Biochemist: The site on this bacterial DUF2833 domain-containing protein mixes greasy and aromatic side chains with charges, spread over strands, helices and loops. How does a 63-residue minibinder cover the nonpolar surface without stranding polar groups?

The target is MAKKYKVELADVDNAIGIAVALLKDLRDSDRQELEAYEEDEIMLVAGSIENADHCYIYKDMEDNILCIVGLTEIPGVQGKEIWMLATKRISGFKKELLICVARLLISKWVKEYGRLYNYVYSGNSASIRWLDRLGAMFLAPIKIKKNGKEFLPFVIEEGSI

The starting binder is KKKFNLDEVLRYARGSNGRDAAMILLFAAFDDDATDEEWEEVQEKVQEILDENDDGDYSPFFF

Backbone model:
Amino acid sequence: MAKKYKVELADVDNAIGIAVALLKDLRDSDRQELEAYEEDEIMLVAGSIENADHCYIYKDMEDNILCIVGLTEIPGVQGKEIWMLATKRISGFKKELLICVARLLISKWVKEYGRLYNYVYSGNSASIRWLDRLGAMFLAPIKIKKNGKEFLPFVIEEGSI
Amino acid sequence: KKKFNLDEVLRYARGSNGRDAAMILLFAAFDDDATDEEWEEVQEKVQEILDENDDGDYSPFFF
């Protein structure tokens, strides 16, 4: 029996409140990624919510956040930039959200926007595995901060059509 | 398919912040099938851009 969940658009006027709620239960791999940026975590997450063209919050039926996924863009780069952060509760919804919903949603967005792209902290193994299962192609590492930590640019396209 | 031209891409990216400029350059090289030699030049330039703009306010885009 599939576990129930609900989805809503993020209320940008509550971006700080959403960020605080997410960060209280953030999964460890995503915590490691936020630490790699060496920035204020609340302002980073709230800013990402405020800057998104589309931002969706997935919740369990008790209103606990499971994950937040957003789309934005870089003018001059074709497609949409995708980001996602998850709480520890996502582990109970892997089949429903990370496998089934993600494949449908990613496929729909790739079709609509041409491709999805971003970069991911090289230590965020959970996200790298997930992106790899979604068919992402990874490019050579880059160092975004002077701390020497590497990030992997990635792209998800409709294949080599 | 368009031939990769580093100088053209850099002129286009000049108005962007460092993070955006780096991504524009990386994906232009990807889109235009840059050669191995061109990729080495791209990676060096990307790192120069990021190093020069490290104090910029980069919105993280997680996964």

Structural biologist: It begins with its second and third helices against the target's strands and loops, and an aromatic tail near target W83. All structures and outcomes here are computed, so every effect on binding is a prediction rather than a measurement.

Biochemist: What does L26Y/Q47E/D57F do?

Structural biologist: It is inferior by the score, so the starting sequence stays the parent. In helix 2, Y26 adds a hydrogen bond to the target's A140 backbone. In helix 3, E47 keeps glutamine's contacts, and tail residue 57, previously free, reaches target Y37 and Y119. Binder F63 loses contacts with target M84 and N124, which may offset those gains.

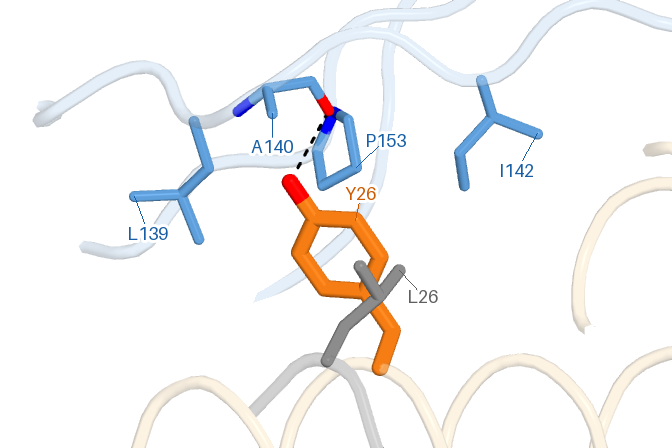
L26Y near target L139, A140, I142 and P153, with the old side chain gray, the new one orange and target residues blue. These views use one predicted model apiece and draw its polar contacts as dashes; only those that persist from model to model count as bonds in the text.

Biochemist: And F27Q/L50I/P60F?

Structural biologist: This variant is superior by the score and becomes the parent sequence. In helix 2, Q27 trades phenylalanine's nonpolar packing for hydrogen bonds to target R115 and the Q78 backbone, plausibly suiting that polar edge. In helix 3, I50 adds target I144 to I142, while tail residue 60 moves from target Y37 and L44 to M43 and G47. The credit cannot be divided.

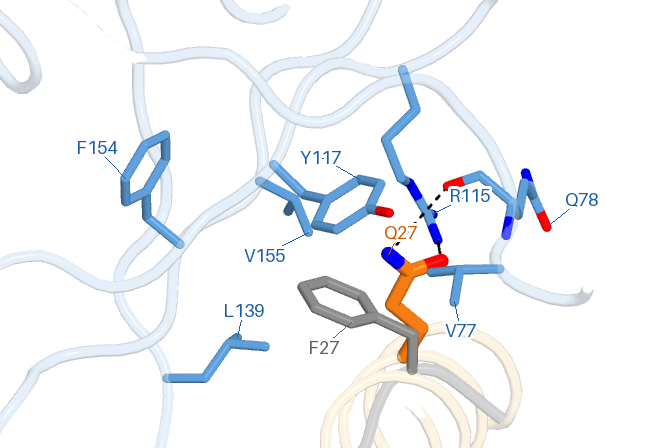
F27Q with target V77, Q78, R115 and Y117.

Biochemist: How does I24K/D51S/F63L fare?

Structural biologist: It is far inferior by the score, and no reliable complex emerges. In the parent, I24 in helix 2 rests on target G76 and V77, F63 lies on target W83, and D51 only grazes the target. A lysine on that nonpolar spot could be costly, but there is no structure to confirm it.

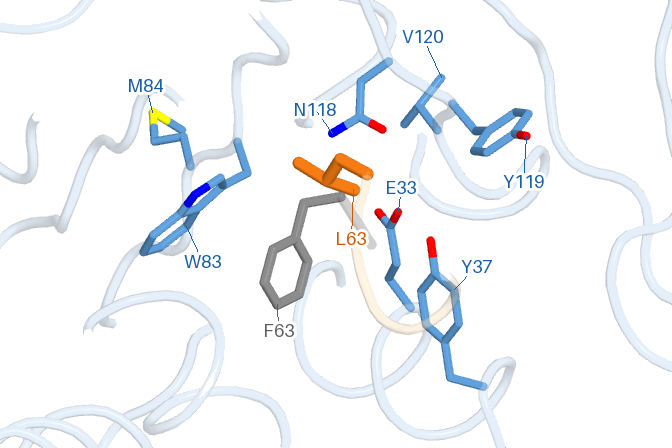
F63L with target W83, M84 and N118.

Biochemist: What about F30Y/G56P/D57F?

Structural biologist: The score rates it superior, making it the new parent sequence. In helix 2, Y30 keeps the ring's packing on target M137, L139 and V155 and adds a hydrogen bond to target E157. Two unengaged tail positions find partners: P56 meets target E39, and F57 meets target Y119, I142, I144 and F151. Proline may also stiffen the tail, though the binder's pose shifts too.

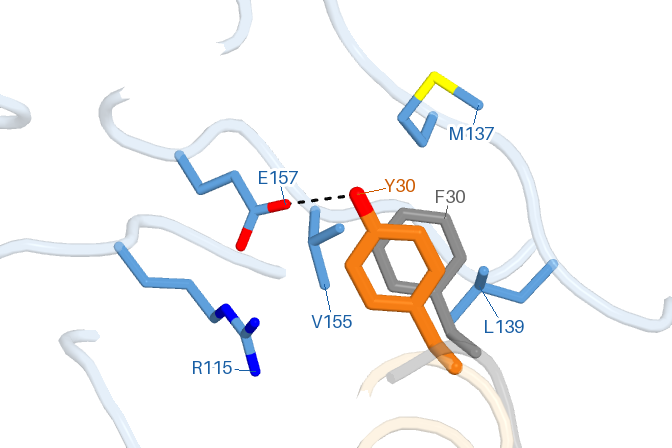
F30Y with target R115, M137, L139, V155 and E157.

Biochemist: Suppose we make I24L/D31E/F60Y.

Structural biologist: The result is inferior by the score. L24 packs as isoleucine does, E31 in helix 2 keeps the salt bridge to target R115, and Y60 adds target S48 to its neighbors. Binder Y12 loses a hydrogen bond to the target's G76 backbone, but such small changes offer no clear explanation.

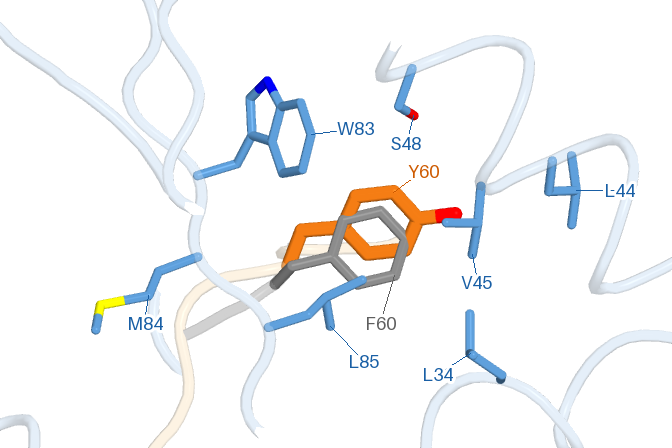
F60Y with target L34, S48, W83 and L85.

Biochemist: And S16A/M23E/Q47I?

Structural biologist: Far inferior by the score, with no trustworthy pose. Loop residue S16 hardly reaches the target, but M23 in helix 2 lies against target V77, Y117 and Y119, and Q47 hydrogen-bonds to the target's K143 backbone. Burying a carboxylate at 23 and removing the amide at 47 are both plausible causes.

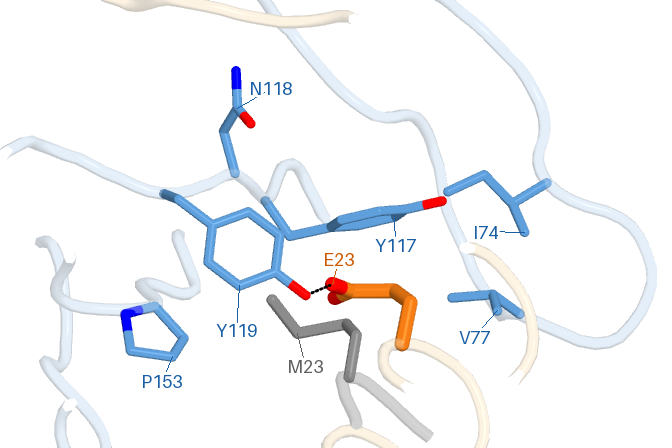
M23E with target V77, Y117 and Y119.

Biochemist: What comes of L26I/Q27T/F57K?

Structural biologist: By the score, it is inferior. I26 keeps its packing and adds target I142, but the shorter T27 loses both of glutamine's hydrogen bonds. K57 exchanges a broad hydrophobic contact for a salt bridge to target E81, which apparently does not cover the losses.

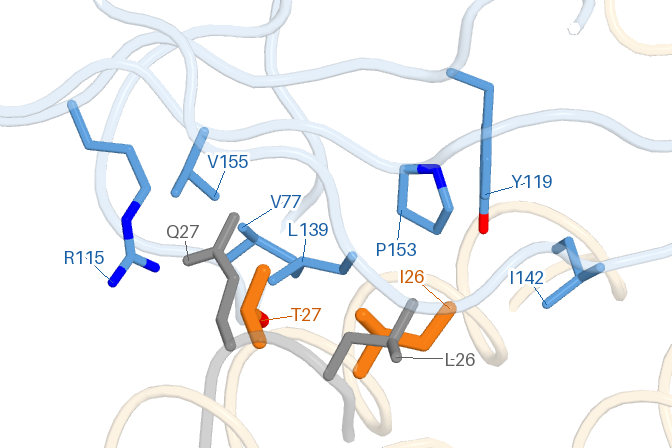
L26I and Q27T with target V77, R115, L139 and P153.

Biochemist: How about M23Q/F57P/F63W?

Structural biologist: That combination is far inferior by the score. Q23 stays against target Y117 and Y119 but leaves V77, while P57 gives up target I142, I144 and F151. W63 adds target M84 but loses the backbone hydrogen bond to target S127. Reduced hydrophobic burial at 23 and 57 may be responsible.

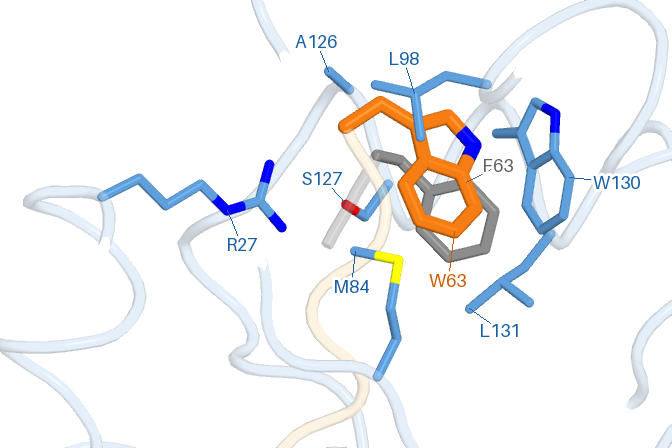
F63W with target M84, S127 and W130.

Biochemist: And Q43E/I50W/F63Q?

Structural biologist: The score puts it far below the parent, and the pose shifts. In helix 3, E43 loses a hydrogen bond to the target's P141 backbone, as expected when an amide donor becomes a carboxylate. W50 gains packing, but Q63 lets go of target W130 and S127, suggesting that the tail's tip needs a nonpolar anchor.

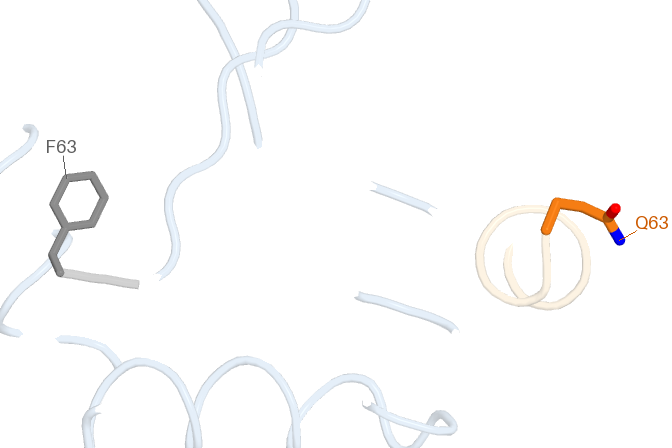
F63Q with the old binder laid onto the new pose and no target residue close enough to draw.

Biochemist: What happens with L26Y/N53S/F62E?

Structural biologist: It is superior by the score and is carried forward as the parent sequence. Y26 extends leucine's packing and hydrogen-bonds to the target backbone at A140 and P141. In the tail, E62 gives up target M84 but hydrogen-bonds to target R27, S29 and N124, despite the nearby target D30. Position 53 makes no lasting contact either way. L26Y also appears in the inferior first variant, so context evidently matters.

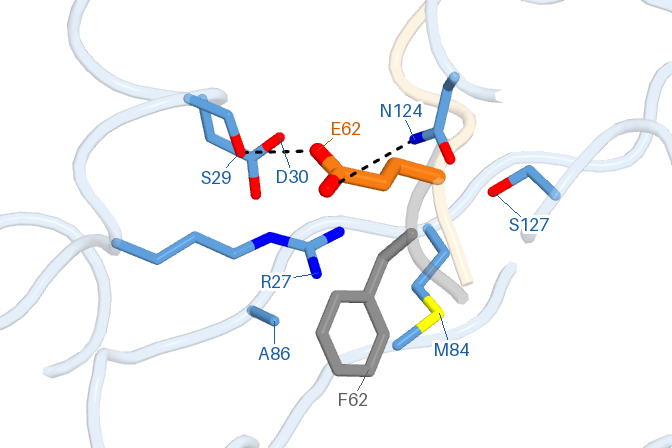
F62E with target R27, S29, D30 and N124.

Biochemist: Where does I50K/F61M/F63Y land?

Structural biologist: It is far inferior by the score. In the parent, tail residue F61 sits among target I82, W130, L131 and F154, and F63 among target M84, L98, V101 and W130. Neither replacement holds on, and the pose shifts, suggesting that these pockets suit a plain phenyl ring. K50 swaps packing on target I142 for a hydrogen bond to the K143 backbone.

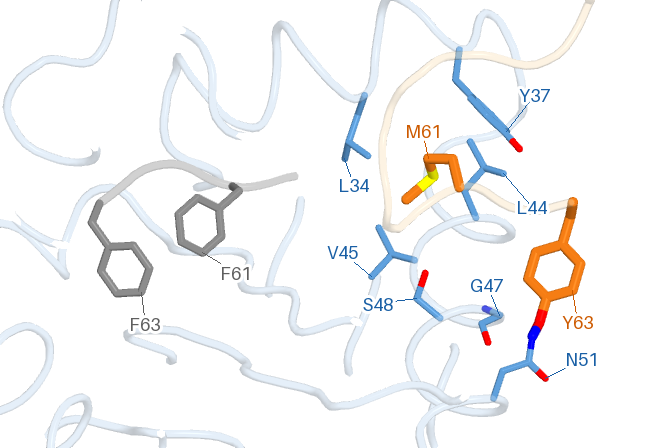
F61M and F63Y with target L34, Y37 and L44, the old binder laid onto the new pose.

Biochemist: And Q27L/S59E/F60Y?

Structural biologist: This one also proves far inferior by the score. L27 cannot make glutamine's hydrogen bonds. In the parent's tail, S59 bonds to target E33 and N118, and F60 pairs backbones with target M84; both positions detach as the pose shifts. Repulsion between E59 and target E33 could contribute.

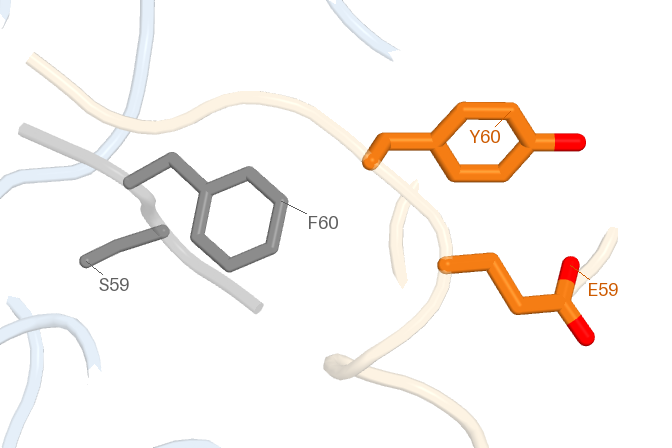
F60Y and S59E with the old binder laid onto the new pose and no target residue near enough to draw.

Biochemist: What does D20E/Q47L/S59D give?

Structural biologist: A variant far inferior by the score. E20 in helix 2 still touches target I74, while L47 loses the hydrogen bond to the target's K143 backbone. D59 retains none of serine's contacts, consistent with a poor fit for an acid beside target E33.

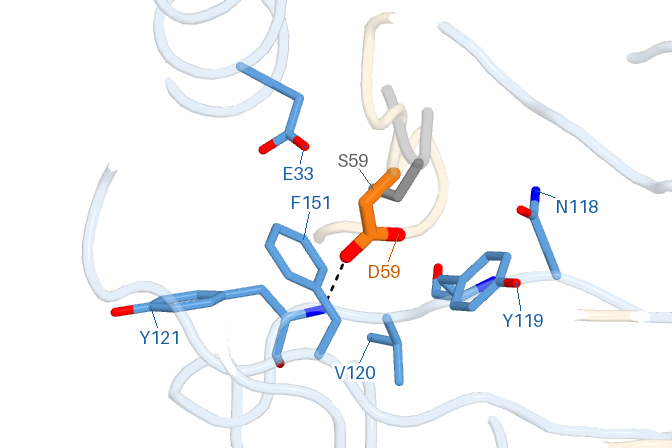
S59D with target E33, N118, Y119 and F151.

Biochemist: How does Y26E/F57I/F61Y compare?

Structural biologist: By the score, it is far inferior to the parent. E26 loses both hydrogen bonds to the target backbone, and I57 leaves target Y119 and F151. Y61 lies against target W83 and N118 instead of filling the hydrophobic pocket, perhaps because its hydroxyl is hard to bury.

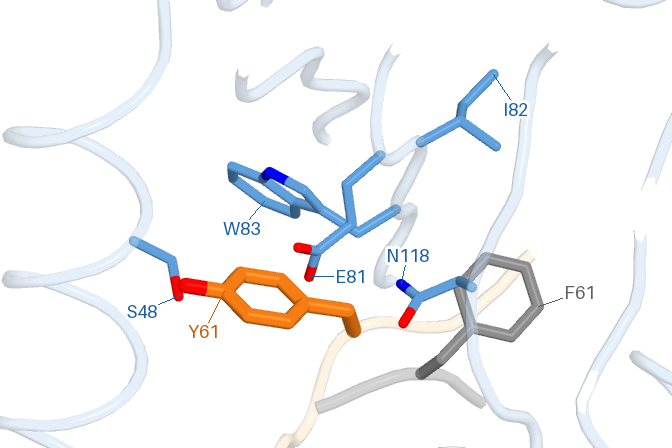
F61Y with target I82, W83 and N118, the old binder laid onto the new pose.

Biochemist: And P56E/Y58F/F63M, all in the tail?

Structural biologist: It comes out inferior by the score. E56 gains a salt bridge to target K146, but F58 keeps only target Y37, dropping E33, L34 and L44. M63 holds target L98 and W130 while losing M84 and V101. Thinner packing probably outweighs the new ion pair.

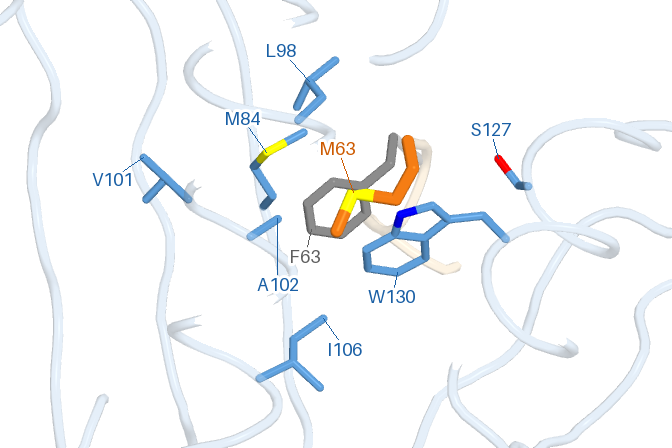
F63M with target M84, L98, V101 and W130.

Biochemist: What about M23F/S59N/F63L?

Structural biologist: The score marks it as far inferior. F23 keeps methionine's neighbors but loses its backbone hydrogen bond to target Y119, and N59 loses serine's side-chain bond to target E33. L63 no longer reaches target M84, L98 or V101, so it seems to underfill that pocket.

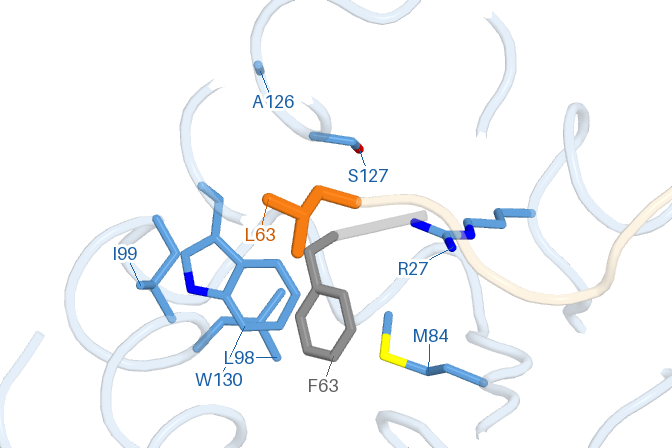
F63L with target M84, L98, S127 and W130.

Biochemist: And Q43N/Q47L/F61H?

Structural biologist: Far inferior by the score. The shorter N43 and nonpolar L47 lose their hydrogen bonds to the target backbone at P141 and K143. H61, more polar than phenylalanine, finds no stable contact. Helix 3 and the tail both loosen, so either could explain it.

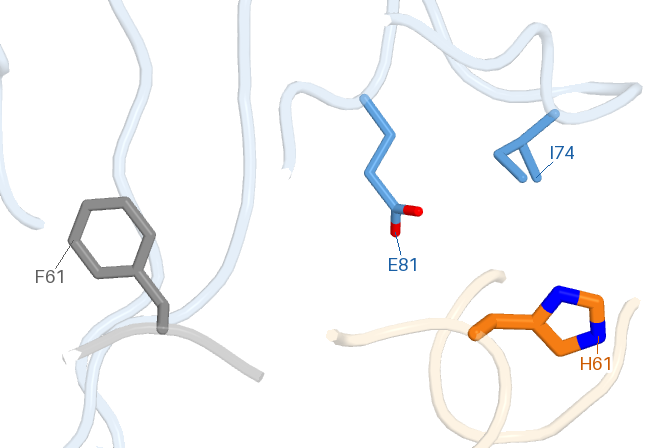
F61H with target I74 and E81, the old binder laid onto the new pose.

Biochemist: What is the effect of F57Y/Y58G/E62M?

Structural biologist: The variant is inferior by the score, and its pose shifts. Y57 leaves target Y119 and F151, G58 has no side chain to cover target L34 and L44, and M62 loses glutamate's hydrogen bonds. The tail appears to give up packing and polar support together.

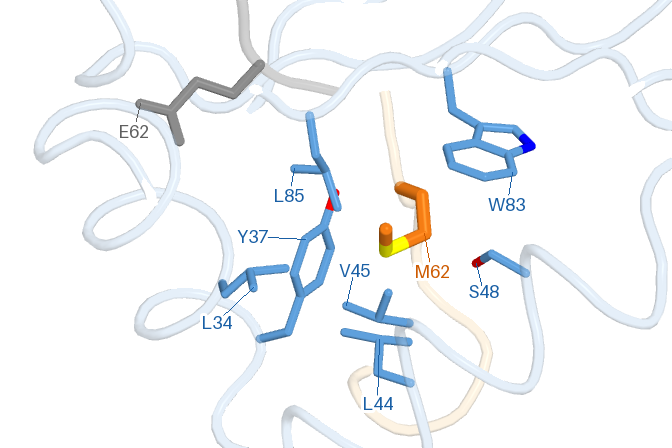
E62M with target L34, Y37 and W83, the old binder laid onto the new pose.

Biochemist: And Q27L/Q47E/S59E?

Structural biologist: It is far inferior by the score. L27 again forfeits its hydrogen bonds, while E47 keeps the one to target K143. E59 stays on the target this time, but its charge sits close to target E33. Another far inferior variant shares Q27L and S59E, which implicates them without separating them.

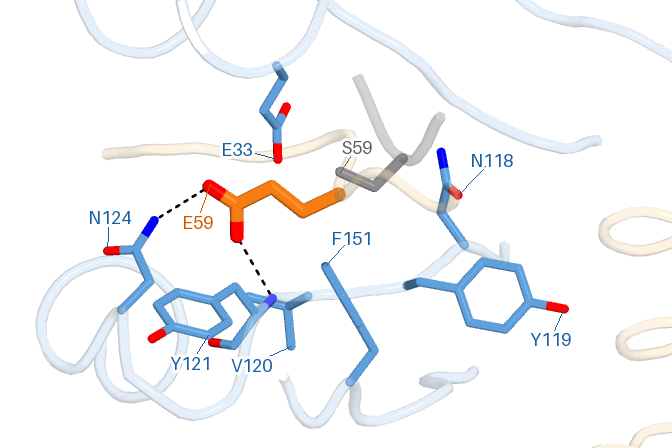
S59E with target E33, V120, Y121 and F151.

Biochemist: Which design is best overall?

Structural biologist: The one carrying L26Y/F27Q/F30Y/L50I/N53S/G56P/D57F/P60F/F62E. It is far superior to the start by the score, with a confidently predicted interface.

Its sequence is KKKFNLDEVLRYARGSNGRDAAMILYQAAYDDDATDEEWEEVQEKVQEIIDESDDPFYSFFEF

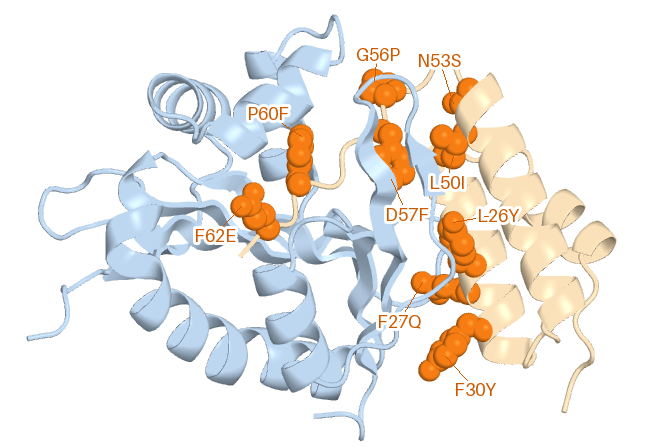
The whole final complex, target pale blue and binder pale orange, with side chains that differ from the start as orange spheres.

Biochemist: So what does this target want?

Structural biologist: No substitution is tested alone, so these are inferences. In helix 2, the predictions favor nonpolar M23 and I24 near target V77, tyrosines at 26 and 30 that both pack and hydrogen-bond, and glutamine at 27. Binder R19 and D31 supply salt bridges to target E81 and R115. In helix 3, they favor glutamines at 43 and 47 facing the target backbone, with I50 against target I142.

In the tail, they favor proline at 56, aromatic side chains at 57, 58 and 60, a small serine at 59, glutamate at 62, and phenylalanines at 61 and 63 in the pockets around target W130. They disfavor acids at 59 beside target E33, charges on the nonpolar contacts at 23, 24 and 57, leucine in place of glutamine at 27 or 47, and every replacement tried for those two pocket-filling phenylalanines.